Substitutions in an antibody Fv directed at an SMI1 / KNR4 family protein

The target is a bacterial SMI1 / KNR4 family protein, or one domain of it: MRNLIQELNDLKSADTLSSDEELNSPQLFPPLSESQVKEAEHELGFQLTDTLRRIFTGVANGGFGPQYGLLGLKGGMRNEDGKDVVGQYLSYRQPDPDDEFWQWPEALLPLGQLGCAMYLCVDCSTPQGPVTWFEPNSRSDIDTPWDDAFIPFADSTEEWLFSWIDGDDLFDRHVNDG

The starting Fv, numbered sequentially along each chain, is: VH: EVQLVESGGGLIQPGGSLRLSCVVSGFKRSPFMLSWIRQAPGKGLEWVSVIIGDSYKYYADSVKGRFTISRDSSQNTLYLQMNSLRAEDTAVYYCARLNREKDAWGQGTLVTVSS VL: DIQMTQSPSPLSASVGDRVTITCQASQDIRKHLNWYQQKPGKAPKLLIHDATTLQAGVPSRFSGSGSGTDFTFTISSLQPEDIATYYCQQDYLIPLTFGGGTKVEIK

Folding the sequences together gives this model.
Amino acid sequence: MRNLIQELNDLKSADTLSSDEELNSPQLFPPLSESQVKEAEHELGFQLTDTLRRIFTGVANGGFGPQYGLLGLKGGMRNEDGKDVVGQYLSYRQPDPDDEFWQWPEALLPLGQLGCAMYLCVDCSTPQGPVTWFEPNSRSDIDTPWDDAFIPFADSTEEWLFSWIDGDDLFDRHVNDG
Amino acid sequence: EVQLVESGGGLIQPGGSLRLSCVVSGFKRSPFMLSWIRQAPGKGLEWVSVIIGDSYKYYADSVKGRFTISRDSSQNTLYLQMNSLRAEDTAVYYCARLNREKDAWGQGTLVTVSS
Amino acid sequence: DIQMTQSPSPLSASVGDRVTITCQASQDIRKHLNWYQQKPGKAPKLLIHDATTLQAGVPSRFSGSGSGTDFTFTISSLQPEDIATYYCQQDYLIPLTFGGGTKVEIK
Repeated sequence: MRNLIQELNDLKSADTLSSDEELNSPQLFPPLSESQVKEAEHELGFQLTDTLRRIFTGVANGGFGPQYGLLGLKGGMRNEDGKDVVGQYLSYRQPDPDDEFWQWPEALLPLGQLGCAMYLCVDCSTPQGPVTWFEPNSRSDIDTPWDDAFIPFADSTEEWLFSWIDGDDLFDRHVNDG
Repeated sequence: EVQLVESGGGLIQPGGSLRLSCVVSGFKRSPFMLSWIRQAPGKGLEWVSVIIGDSYKYYADSVKGRFTISRDSSQNTLYLQMNSLRAEDTAVYYCARLNREKDAWGQGTLVTVSS
Repeated sequence: DIQMTQSPSPLSASVGDRVTITCQASQDIRKHLNWYQQKPGKAPKLLIHDATTLQAGVPSRFSGSGSGTDFTFTISSLQPEDIATYYCQQDYLIPLTFGGGTKVEIK
């Protein structure tokens, strides 16, 4: 049985844990205490999955992973708009006065930065944390629901991150009939 | 260091077909997104197409239905199949990895569509 | 599609002048705005990403500002080697549209 946290820490110890887009960034962000994670969960209004909690407390507060890497909780990796993952989630949860169909799913955490307003998101309402690709360009029309922008990507957070560790081309897999 | 090298440009008659290639090297993993951008003589830059992975493909309205982007990850090569070419498709075609800190462009390849 | 409106075009200035180019997006693109420099016969070169962040090796006389829909690119003291065409480009949503370009010439 593979241990995701151990494999991530093995990469960290070997100084090879980074994002795919080898940015001129400082080193990884320090792991958090349990109380810091609980503070973030209070702000989010839901609990992180056990896998994500163990990543944030045992590995790093973002800064590694596919593409531009995972966002962190407070004090960790932030996106181009200066938001950590809590800020980005809460921002998406706000109604858009110019788009009546905008409704970000509850407990869907926009964690992995892909660029072009795209995220790999973890569904924290399910213990295994299934991963959904938010791809806003897949929306059919400006006056339609956003359902098409949420593309199933991986059955669990561990499957996703193990595939990344293994060097798989994450987007080279088939999509459900495209 | 990522490098991109285009090839396949040339002179073609209207209605003809041409396939451009772009060999990409110097990366640890296949680039997430690869794009084609063109520039007509004396004109500005026009985004043409992007591929995400090898399955998600997007096109400018001006080329939809005529151009097909694809990639062969085993050869690290990006393609643009151009069918039903028109005079207004005359341009230098660049392949690019549009990326925040590691932005990279090829040298461009000229496509001329003329009788 | 997000339209990018760039001005002025063209622009003439003297060495040492402060040069300002503006770019307006047709909708809110937050900070997802890039500035490119293109010299004749060459591929475009990225100078600034995310509206304000200079690429490594880009001289400090270049700067960018703005967010939302209105963006500004500035050369604080124009140098002879800055003769080029400058493009803004948004990467907030696909298609990744460019502004029309501003050709900067020295008087």

All structures and binding outcomes here are model predictions, not measurements.

Round 1 combines VH G53V, VH R100P and VL D50N, and the predicted effect is positive. VH V53 rests against target F171, which glycine only grazed. VH P100 gives up arginine's salt bridge to target E80 and lies against target L23 and Y68. VL N50 removes a negative charge beside E80 and hydrogen-bonds to its backbone, while VL H49 also engages E80. Added nonpolar contact and reduced repulsion are plausible causes, though their shares are unknown. All three substitutions enter the parent sequence.

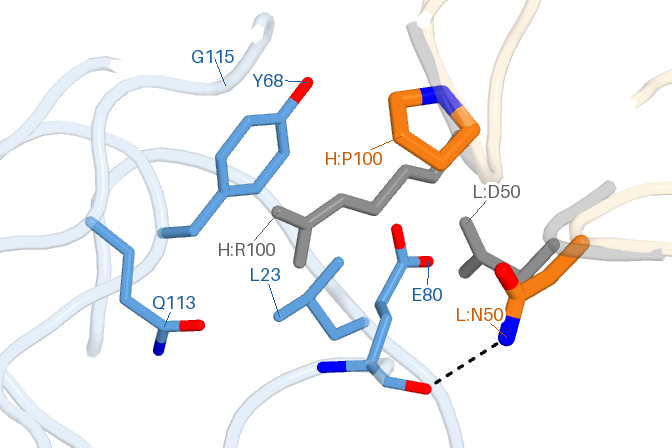
VH R100P and VL D50N near target L23, Y68 and E80, with old side chains gray, new ones orange and target residues blue. Only one of the repeated predictions is pictured each time, with dashes for its possible hydrogen bonds; the text follows the consensus of the predictions, so the two can differ.

In round 2, VH Y58L has a negative predicted effect. The CDR-H2 tyrosine hydrogen-bonds to target E135 and leans on N137, whereas leucine, shorter and without a hydroxyl, only brushes target N176. VH Y56 picks up a bond to E135, apparently without compensating. Tyrosine stays.

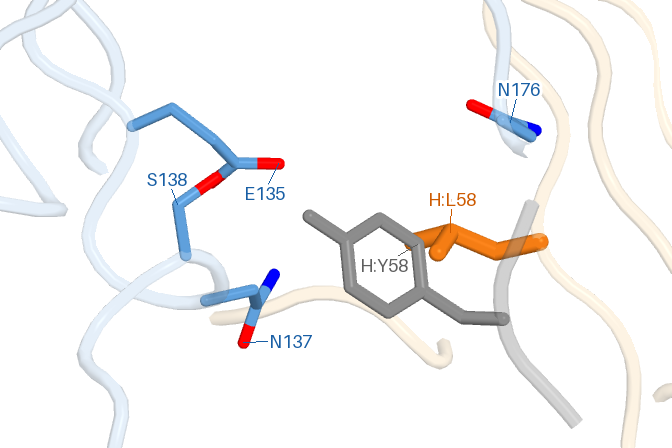
VH Y58L with target E135, N137, S138 and N176.

Round 3 introduces VL L93G, and the predicted effect is strongly negative. In CDR-L3, leucine covers the ring of target P136. Glycine loses this nonpolar contact and may also loosen the loop, so it is not retained.

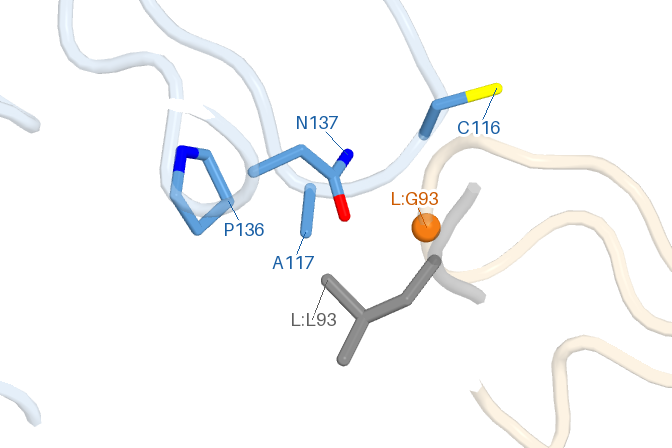
VL L93G with target C116, A117, P136 and N137.

For VH N99A in round 4, the predicted effect is neutral. Alanine forfeits the CDR-H3 asparagine's hydrogen bonds to target E21 and Y68. Either these add little, or new contacts elsewhere, such as VH Y56 with target V175, offset them. The parent sequence keeps N99.

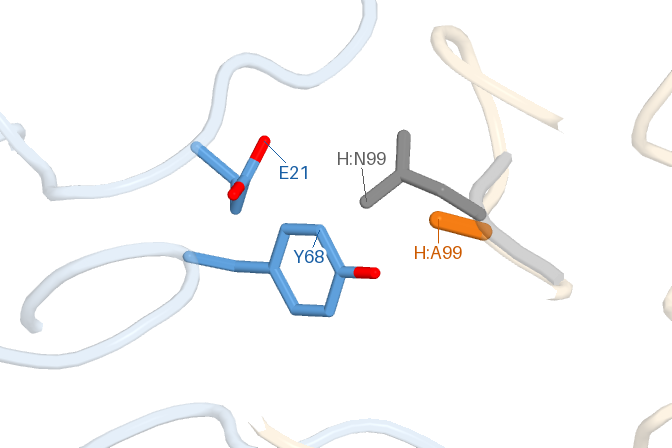
VH N99A with target E21 and Y68.

Round 5 tests VL L93I, with a negative predicted effect. Isoleucine is as large as leucine but branches nearer the backbone, and it misses target P136, only skimming N137. Together with the glycine result, this suggests that the site needs leucine's shape as well as its hydrophobicity. Leucine remains.

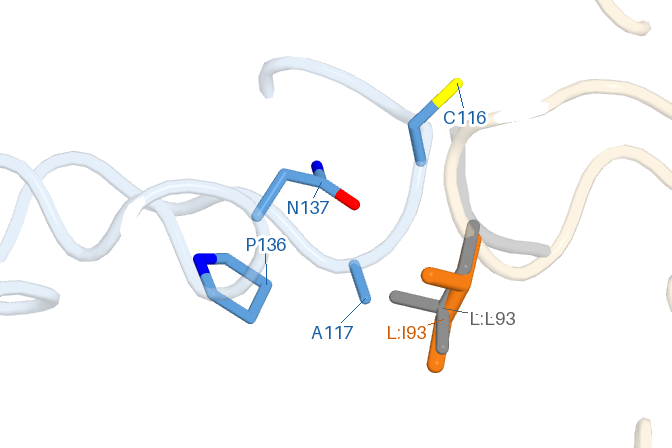
VL L93I with target C116, A117, P136 and N137.

Round 6 joins VH S30H, VH D54N and VL R30T, and the predicted effect is positive. VH D54 places a like charge near target D172, whereas the neutral amide of N54 hydrogen-bonds to that residue. VL T30 exchanges a salt bridge with target D81 for a hydrogen bond. VH position 30 has no lasting target contact before or after. Relief of repulsion at D172 is an appealing explanation, but it is not isolated. All three are carried forward.

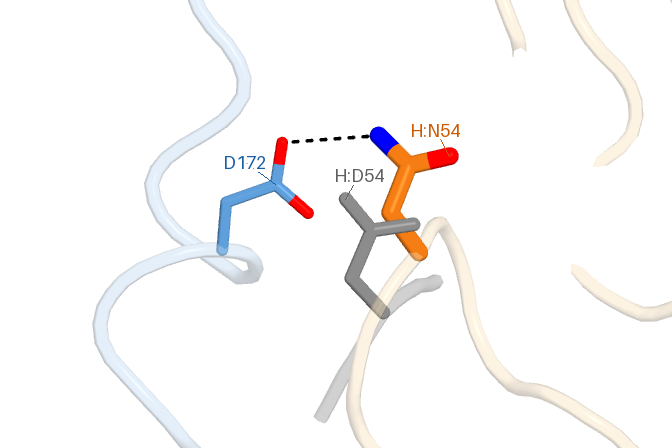
VH D54N with target D172.

The substitution in round 7 is VH K102L, whose predicted effect is strongly negative. Lysine forms a salt bridge with target E22, in an acidic loop, while leucine finds no stable partner. The bond from VH N54 to target D172 also disappears. A positive side chain appears valuable here, and lysine is kept.

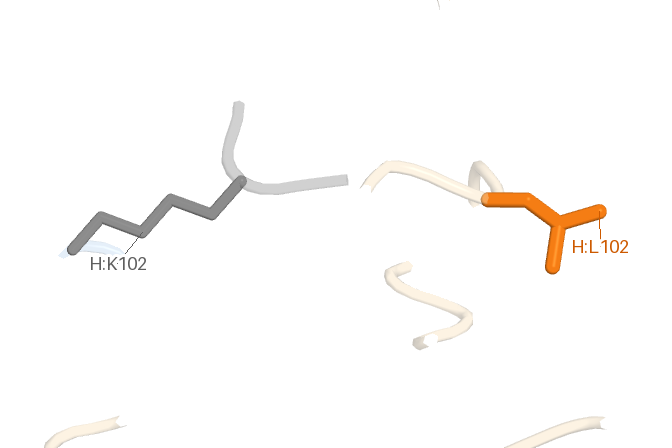
VH K102L, with the old binder superposed on the new pose and no target residue near enough to draw.

Round 8 applies VH V53G, VL T30R and VL N50D, and the predicted effect is sharply negative. Each restores a starting residue. VH G53 largely withdraws from target D169 and F171, and VL D50 again sets a carboxylate beside target E80. VL R30 regains its salt bridge to target D81, which is evidently not enough for the set. No single reversion can be blamed, and none is adopted.

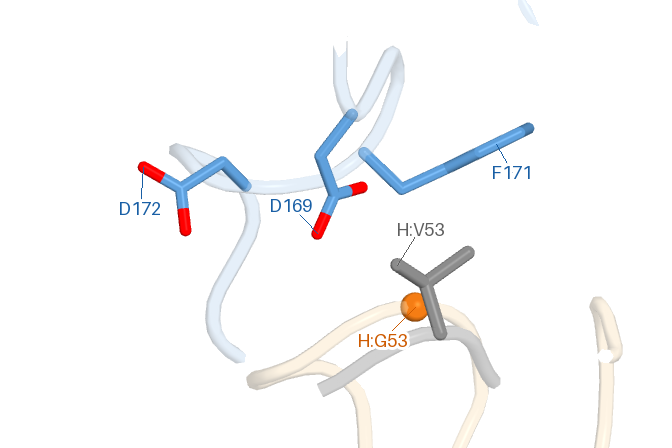
VH V53G with target D169, F171 and D172.

With VH N99D in round 9, the predicted effect is strongly negative. Aspartate hydrogen-bonds to target Y68 but brings a negative charge to target E21, where asparagine made a hydrogen bond. The salt bridge from VH K102 to target E22 is lost too. Since alanine was tolerated, the added charge is the likelier cause. N99 stays.

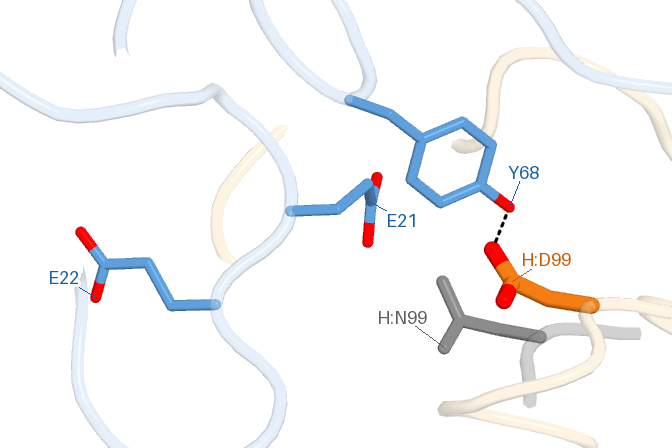
VH N99D with target E21, E22 and Y68.

Round 10 makes VH Y58L in the current parent sequence, and the predicted effect is negative. Leucine now reaches target N137 but cannot hydrogen-bond to E135. As in round 2, VH Y56 takes up that bond and VH M33 loses target C116, suggesting that Y58 also helps seat its neighbors. Tyrosine is retained.

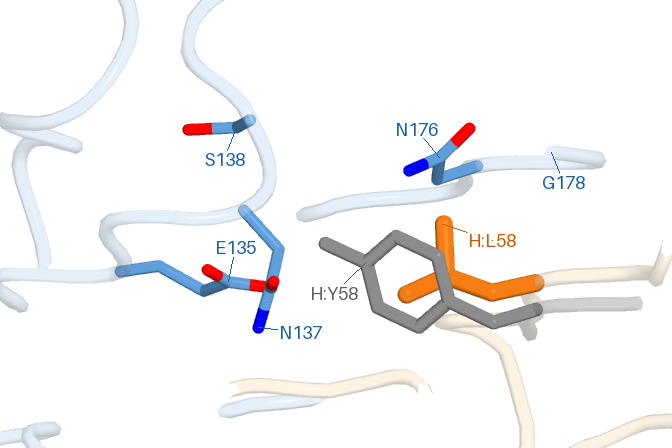
VH Y58L with target E135, N137, S138, N176 and G178.

Round 11 brings together VH Y56N, Y58G and Y59V, for a strongly negative predicted effect. In the parent sequence, Y56 spans target W133, E135 and H174 to N176, Y58 bonds to E135, and Y59 lies at the margin. The variant cannot be placed reliably on the target, so its contacts are unknown. Losing so much aromatic surface is a likely cause, and the set is discarded.

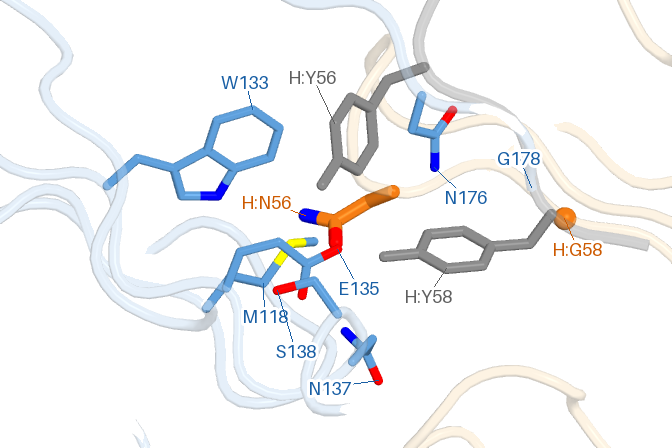
VH Y56N and Y58G, superposed on the earlier pose, near target W133, E135 and N137.

In round 12, VH P100L yields a positive predicted effect. Proline sits only loosely by target L23, Y68 and E80. Leucine presses against Y68 and E80, and its backbone, which unlike proline's has an amide hydrogen, bonds to Y68. The VH F32 backbone also gains a bond to target E21. Better filling of this site probably contributes, and L100 joins the parent sequence.

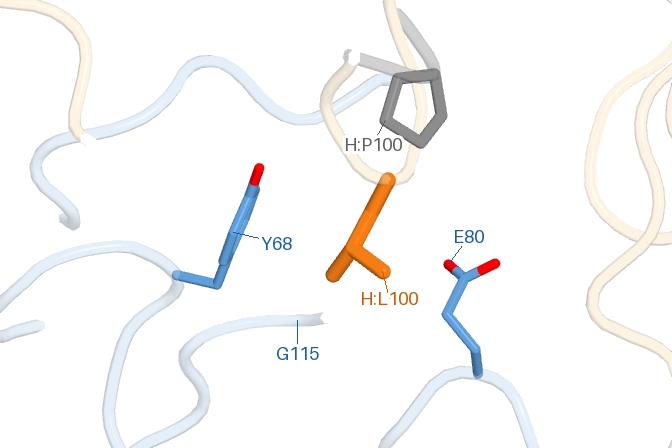
VH P100L with target Y68, E80 and G115, the old binder superposed on the new pose.

Round 13 comprises VH S55P, Y56V and Y58H, and the predicted effect is strongly negative. VH H58 preserves tyrosine's contacts with target E135 and N137. However, VH V56 keeps only target W133, VH P55 eases away from target V175, and VH N54 loses its bond to target D172. A weakened hold on the target's C-terminal stretch may be responsible, though the substitutions are not separated. None is kept.

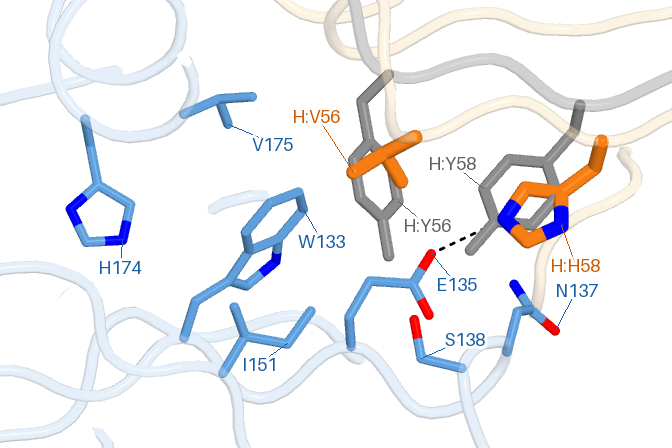
VH Y56V and Y58H near target W133, E135, N137, H174 and V175.

For round 14, VH F32I, VH Y56G and VL I94N together have a strongly negative predicted effect. VH I32 retains target Q67 and F171 but loses L114 and the backbone bond to E21. VH G56 makes no lasting contact, and VL N94 keeps target C116 while releasing N137. The Fv shifts on the target, perhaps because several anchors weaken at once. The parent sequence is unchanged.

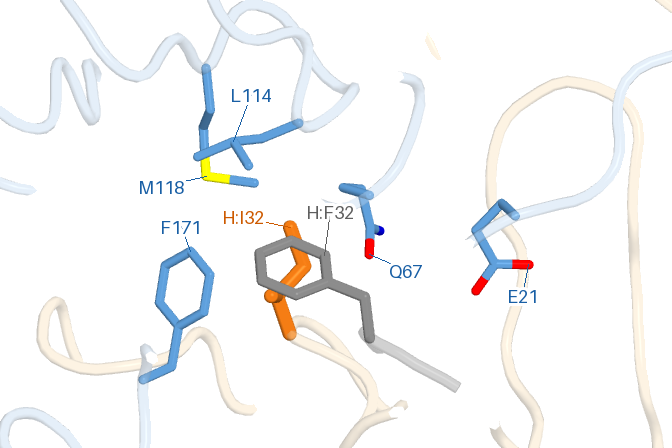
VH F32I with target E21, Q67, L114, M118 and F171.

The best design comes from round 12 and carries VH S30H, G53V, D54N and R100L with VL R30T and D50N. It is predicted to be far better than the start, with a confidently modelled interface: VH: EVQLVESGGGLIQPGGSLRLSCVVSGFKRHPFMLSWIRQAPGKGLEWVSVIIVNSYKYYADSVKGRFTISRDSSQNTLYLQMNSLRAEDTAVYYCARLNLEKDAWGQGTLVTVSS VL: DIQMTQSPSPLSASVGDRVTITCQASQDITKHLNWYQQKPGKAPKLLIHNATTLQAGVPSRFSGSGSGTDFTFTISSLQPEDIATYYCQQDYLIPLTFGGGTKVEIK

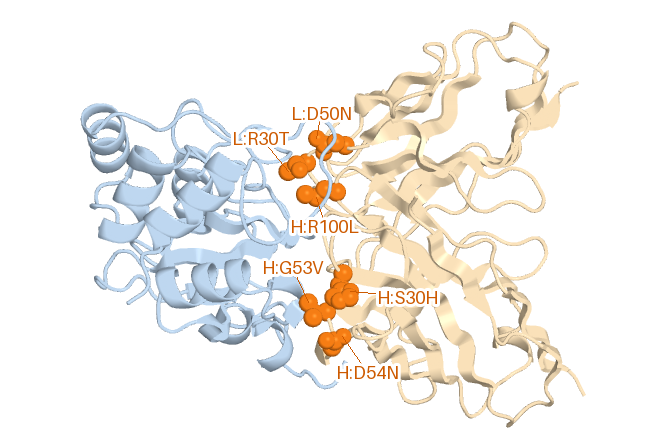
The final complex, with the target pale blue, the binder pale orange and side chains that differ from the start as orange spheres.

The predictions favor a binder that covers this target's nonpolar patches while respecting its many acidic residues. They support leucine at VH 100 against target Y68 and E80, leucine at VL 93 over target P136, tyrosine at VH 58 toward target E135, and lysine at VH 102 beside target E22. Evidence from combined substitutions also favors tyrosine at VH 56 along target W133 and H174 to N176, phenylalanine at VH 32 and valine at VH 53 against target F171, isoleucine at VL 94 by target N137, and asparagine at VH 54 and VL 50, facing target D172 and E80. VH 99 accepts asparagine or alanine. The predictions disfavor aspartate next to target carboxylates, most clearly at VH 99, as well as stripping the CDR-H2 tyrosines or replacing VL L93 with glycine or isoleucine.